Changing a minibinder against a Methylovulum cupredoxin domain-containing protein

The surface that this 82-residue minibinder covers on its target, a cupredoxin domain-containing protein from Methylovulum, is made mostly of loops, with a few strand positions and a short helical stretch. It mixes acidic and basic side chains with several hydrophobic ones. All structures and outcomes described here are computed, and none has been measured in the laboratory.

Target sequence: MNAYWKKCLLCLLLLTPLAATANAGPPVIVIKASKFLFQPSKIELKKGQTVILEFTSSDRMHGFSLPDFAVRADIEPGKPMRVSFTPDKAGSFAFRCDIFCGDGHEEMAGEIIVRDEG

Starting binder: QSFKYILLDIVSRKISIEEINRLFRELGRPVEKYNDKPIRFVRVIRRFLVGEHDGKRFFFRIDKKGFLVRMTAEDYEKYAAQ

A model of the two together, with the target as the first chain:
Amino acid sequence: MNAYWKKCLLCLLLLTPLAATANAGPPVIVIKASKFLFQPSKIELKKGQTVILEFTSSDRMHGFSLPDFAVRADIEPGKPMRVSFTPDKAGSFAFRCDIFCGDGHEEMAGEIIVRDEG
Amino acid sequence: QSFKYILLDIVSRKISIEEINRLFRELGRPVEKYNDKPIRFVRVIRRFLVGEHDGKRFFFRIDKKGFLVRMTAEDYEKYAAQ
């Protein structure tokens, strides 16, 4: 094998890098709303990592409010709702239902924990 | 005066609708938590409020934790118009 063939083989290897399967995008976190809870009710995120929150309801209309990041959504049964955001600060941030959904509504809450791992 | 103290006055019927609208505007709070719409309150019944914007009605209650939360019209009719 001459040096020319080895250079061609090296070019072939460089031209066939593993075609990494492209990531489909930001991770999707499914949040299910029902009377009177969110599932999950505790969510851990990384500061600077864009996420998609996908809300579904199993029973009736609910709301989602995460005011520290100006995130909210109306959650209607049978109509999945997506909101994306990038948490830009670390800490623990409360979220709650902001549409009255019956007696027990006041307990419909949760927590987003944003970690600064950078 | 904290926002919670104003909500207690509403529940106790110690405050008029005009005074409610003035105080919410002065606190800068009434539209920040309710889709940034400039809602004018037009009716108060105990812990239930009706607001208005562009001829549309919006329904609210003060919950047991003292938050002003939106209601569907159906729930308002069920819980407030008893």

At the start, the backbone of binder Arg70, in the fifth strand, hydrogen-bonds to the backbone of target Asp98 and Phe100. Binder Arg61, Val69, Met71, Asp75 and Tyr79 gather around that phenylalanine, while binder residues 63 to 65 meet the target helix at Glu106. Each candidate is made from the best design so far, the incumbent, and is compared with it. Replacements carry forward only when their candidate becomes the incumbent.

The first candidate carries Val11→Ser in a binder loop, and predicted binding is about the same. Neither residue makes a lasting contact with the target here, so the starting design remains the incumbent.

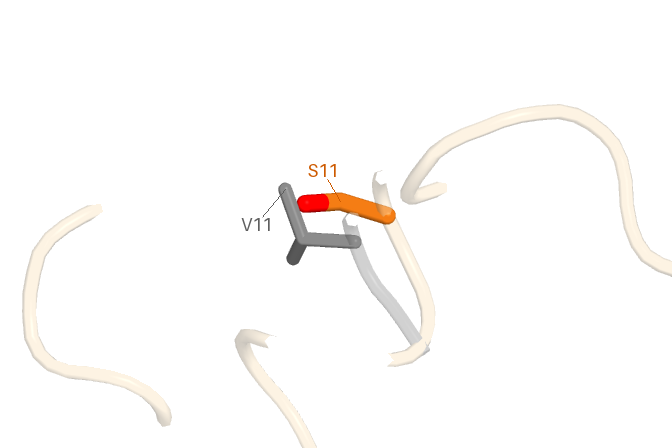
Val11→Ser, with the old side chain gray and the new one orange; target residues, blue in close-ups, are too distant to appear here. Throughout, dashed lines are the polar contacts of just the one model drawn; only those that persist from model to model count as bonds in the text.

Asn35→Gly, Lys64→Glu, Phe67→Asn and Tyr79→Lys together make a much poorer predicted binder. In the incumbent, binder Lys64 meets target Glu106, Phe67 lies against target Arg96, and Tyr79 against target Phe100, while Asn35 only grazes target Arg72. The candidate cannot be placed reliably, so its contacts are unknown. Removing two aromatic rings and putting an acid near target Glu106 are both plausible costs.

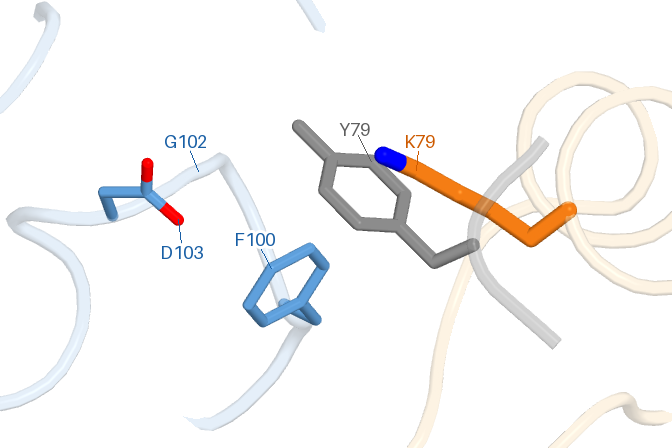
Tyr79→Lys, shown with target Phe100, Gly102 and Asp103.

With Asp63→Ser, Lys65→Phe, Phe67→Tyr and Asp75→Met, the modelled interface deteriorates sharply. Three salt bridges disappear: binder Asp63 to target Arg96, Lys65 to target Glu107, and Asp75 to target Arg60. The new Tyr67 still rests on target Arg96, Met75 touches target Arg60, Phe100 and Cys101, and binder Arg61 gains a bridge to target Glu106. These contacts apparently cannot make up for the original charge pairs, although no single replacement can be blamed.

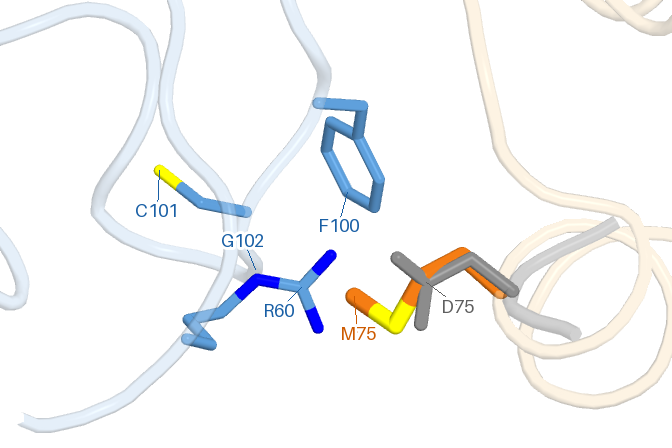
Asp75→Met, shown with target Arg60, Phe100, Cys101 and Gly102.

The loop replacement Thr72→Ser leaves the ranking essentially unchanged. Threonine brushes target Arg60 and Met61, and serine brushes only Arg60. The missing methyl group seems to matter little at this edge of the interface.

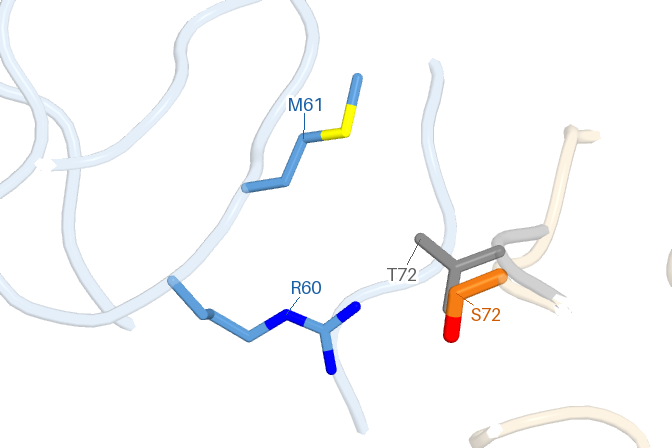
Thr72→Ser beside target Arg60 and Met61.

A candidate combining Asn35→Glu, Lys64→Gln, Val69→Leu and Tyr79→Phe is predicted to bind more weakly. Binder Glu35 gains a salt bridge to target Arg72 but also sits near the like charge of target Asp74. The larger Leu69 extends to target Ile99 and His105, and Phe79 stays against target Phe100. However, Gln64 loses the backbone hydrogen bond to target Glu106, and binder Asp63 parts from target Arg96 and His105. Added packing on the strand may not repay a looser hold around the target helix.

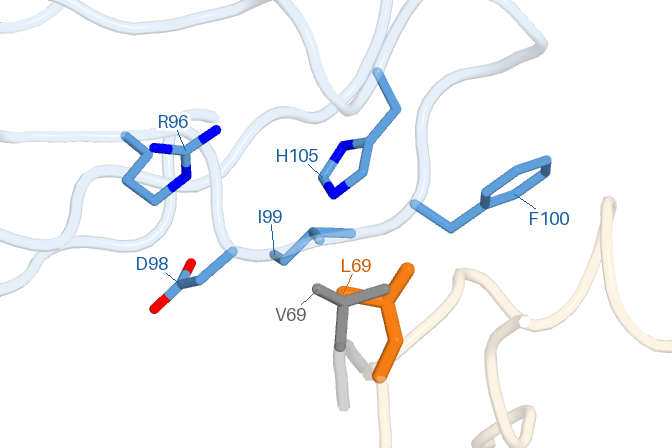
Val69→Leu among target Arg96, Asp98, Ile99, Phe100 and His105.

Next come Lys65→Glu, Val69→Gln, Arg70→Glu and Tyr79→Ile, and predicted binding is far weaker. No trustworthy arrangement of the complex emerges. Binder Lys65 and Arg70 pair with target Glu107 and Asp74 in the incumbent, so reversing both charges probably turns attraction into repulsion. The other two replacements also alter side chains that flank target Phe100.

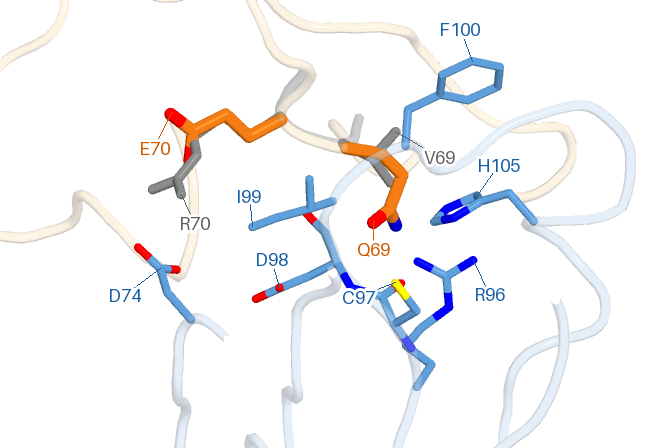
Arg70→Glu and Val69→Gln, with the candidate laid onto the incumbent's pose near target Asp74, Asp98, Ile99 and Phe100.

Asp36→Gly ranks about level with the incumbent. This binder loop position has no persistent contact with the target before or after. Binder Val69 picks up a contact with target His105, with no evident benefit.

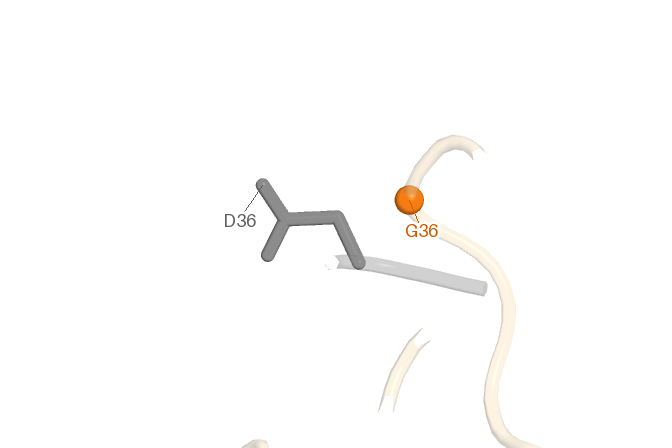
Asp36→Gly, with the old binder laid onto the new pose and no target residue near enough to draw.

The candidate with Asp63→Lys, Lys65→His, Thr72→Met and Asp75→Gln ranks far lower. Its position on the target is uncertain, so only the old contacts offer clues. Lysine at binder position 63 would face target Arg96 with a like charge, glutamine cannot keep the salt bridge to target Arg60, and a mostly neutral histidine is a poor stand-in for lysine opposite target Glu107. Lost charge complementarity is again a likely cause.

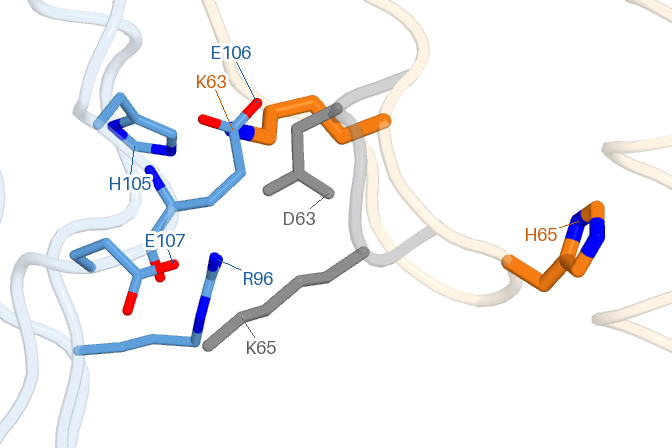
Asp63→Lys and Lys65→His, with the candidate laid onto the incumbent's pose beside target Arg96, His105, Glu106 and Glu107.

Arg70→Ile, alone in the fifth strand, gives a much poorer predicted binder. The backbone hydrogen bonds to target Asp98 and Phe100 survive, but the salt bridge to target Asp74 is gone. The binder shifts, pulling its Arg61 off target Phe100 and its Asp63 off target Arg96 and His105, while its Tyr34 and Phe58 find new contacts. Isoleucine generally suits a strand, which suggests that the long, charged arginine helps position the binder, despite the nearby positive charge of target Arg72.

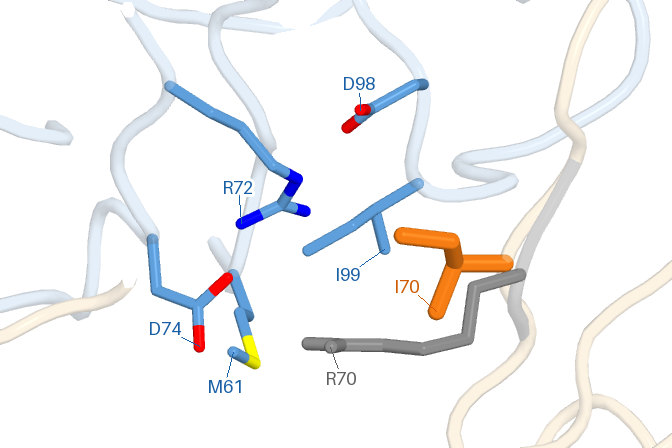
Arg70→Ile, shown with target Met61, Arg72, Asp74, Asp98 and Ile99.

With Val31→Ile and Glu32→Val in the first strand and Arg61→Met and Ile62→Val in the fourth, the modelled interface improves. Binder Ile31 now reaches target Asp98, and binder Met61 takes over the contact with target Phe100, where a flexible, uncharged side chain may suit the ring better. Positions 32 and 62 make no regular target contact. Elsewhere, binder Asp63 gains a hydrogen bond to target His105, and binder Pro30 meets target Arg72. The credit cannot be divided among the four replacements, and all carry forward in the new incumbent.

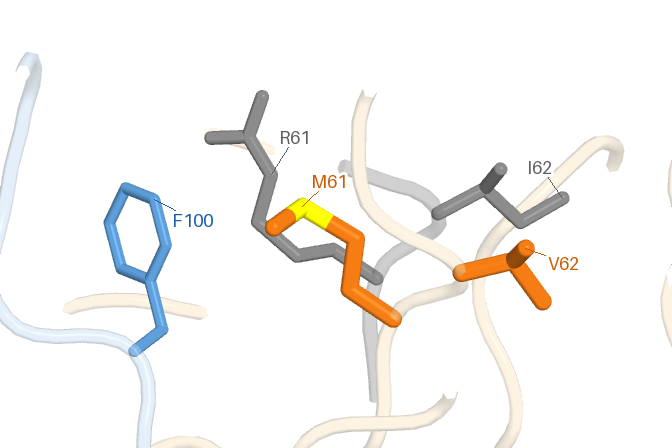
Arg61→Met and Ile62→Val, shown with target Phe100.

On this background, Ile31→Phe, Lys64→Ile, Lys65→Arg and Phe67→Leu make predicted binding much weaker. Binder Phe31 does not keep the contact with target Asp98, and Leu67 scarcely reaches target Arg96. Binder positions 64 and 65 still touch target Glu106 but lose both hydrogen bonds to it, along with the salt bridge to target Glu107. Keeping a positive charge at position 65 is not enough to preserve these interactions in this combination.

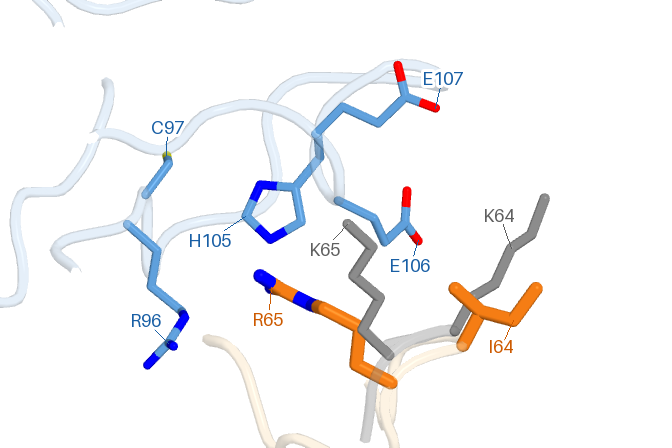
Lys65→Arg and Lys64→Ile, shown with target Arg96, Cys97, His105, Glu106 and Glu107.

Lys37→Leu, in the second strand, makes no appreciable difference to predicted binding. Neither side chain engages the target. Binder Pro30 and Ile31 lose their contacts with target Arg72 and Asp98, which hints that those contacts contribute little.

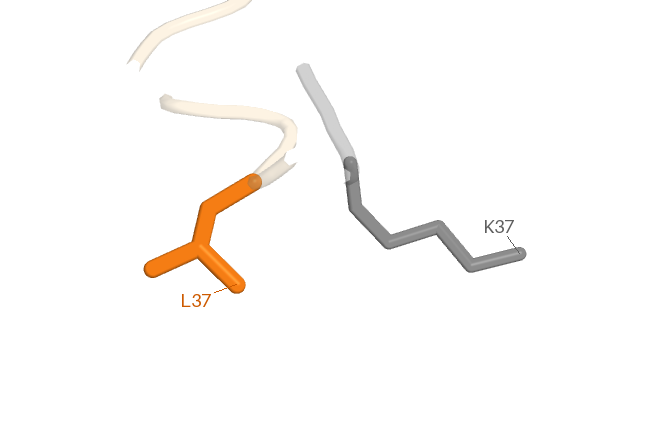
Lys37→Leu, with no target residue close enough to show.

The combination of Arg29→Ala, Met61→Glu, Arg70→Gln and Tyr79→Phe is predicted to bind far more weakly. Binder Gln70 keeps the backbone hydrogen bond to target Phe100 but loses the one to Asp98, and Glu61 sets a carboxylate against that same phenylalanine. Ala29 gives up only a faint contact with target Pro67. Binder Phe79 adds a contact with target Gly102, and two salt bridges form elsewhere, but reduced backbone pairing and an acid beside the ring may outweigh these gains.

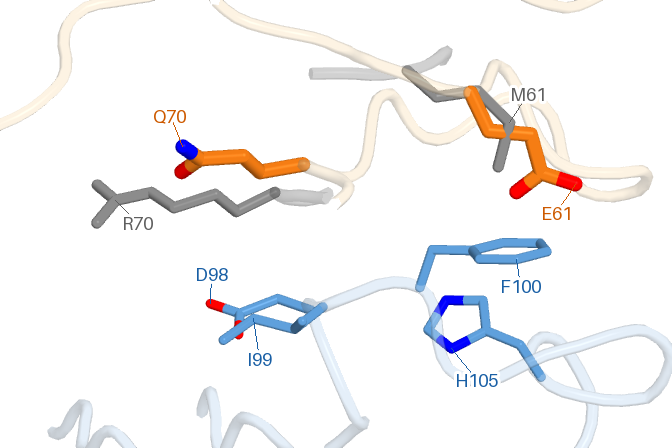
Arg70→Gln and Met61→Glu near target Asp98, Ile99, Phe100 and His105.

Asp63→Val, Lys65→Glu, Val69→Ala and Asp75→Glu produce a candidate that ranks much lower. Binder Val63 cannot keep the hydrogen bond to target His105. Glu65 pairs with target Arg96 and leaves Glu106 and Glu107, while the small Ala69 no longer reaches target Phe100. Binder Glu75 preserves the bridge to target Arg60, so the cost more likely lies with the other three replacements.

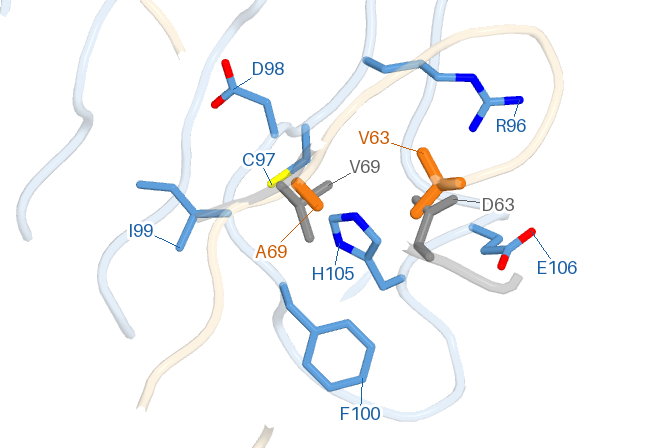
Val69→Ala and Asp63→Val, with target residues including Arg96, Asp98, Phe100, His105 and Glu106.

With Val50→Ile in the third strand, predicted binding holds steady. Neither residue has a stable target contact, and the incumbent stays in place.

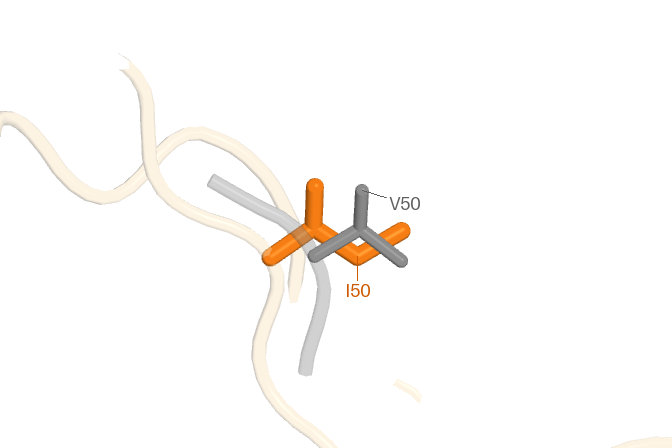
Val50→Ile, with no target residue within drawing range.

Val11→Ser is now tried on the current incumbent, and predicted binding is stronger. Binder Ser11 makes a backbone hydrogen bond to target Arg96, where valine has no lasting contact. Binder Ser12, Asn35 and Arg70 settle against target Pro67, Arg72 and Ile99, respectively. Binder Lys65 is no longer close to the like charge of target Arg96, and the contacts of binder Pro30 and Ile31 lapse. Because the same replacement is neutral in the starting design, its benefit appears to depend on the four strand replacements, though the contacts do not reveal how. This candidate becomes the incumbent.

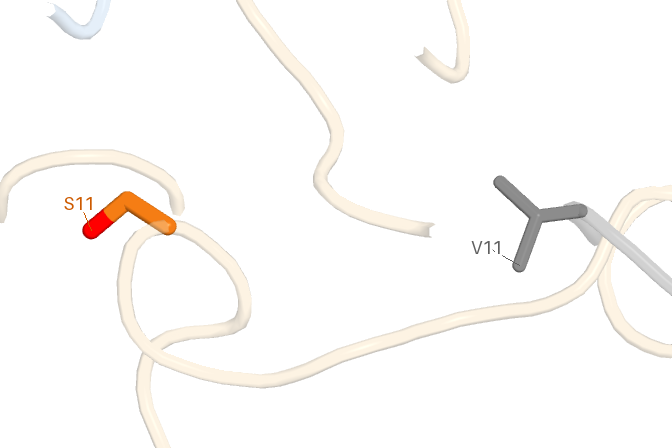
Val11→Ser, with the old binder laid onto the new pose and no target residue close enough to be drawn.

That incumbent is the best design overall and a far better predicted binder than the start, with a confidently modelled interface. It carries Val11→Ser, Val31→Ile, Glu32→Val, Arg61→Met and Ile62→Val.

Final binder: QSFKYILLDISSRKISIEEINRLFRELGRPIVKYNDKPIRFVRVIRRFLVGEHDGKRFFFMVDKKGFLVRMTAEDYEKYAAQ

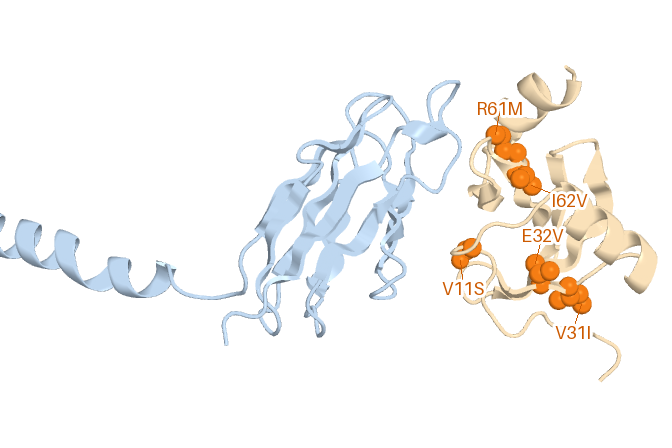
The whole final complex, with the target pale blue, the binder pale orange and the side chains that differ from the start as orange spheres.

The predictions favor a binder that pairs its backbone with target Asp98 and Phe100 and surrounds the phenylalanine with hydrophobic or aromatic side chains, here binder Met61, Val69, Met71 and Tyr79. They favor arginine at binder position 70, within reach of target Asp74, and an acid at position 75 opposite target Arg60. Around the target helix, the preferred binder residues are Asp63 for a hydrogen bond to target His105 and lysines at 64 and 65 against target Glu106. An aromatic ring at binder position 67 covers target Arg96, and serine at position 11 adds a backbone hydrogen bond to it once the strand replacements are present.

Only the preferences at positions 70 and 11 rest on single replacements, so the others are less certain. The predictions argue against swapping binder Arg70 for a short hydrophobic residue, removing or reversing paired charges, thinning the packing around target Phe100, and giving up the hydrogen bonds to the target helix in exchange for extra contacts elsewhere.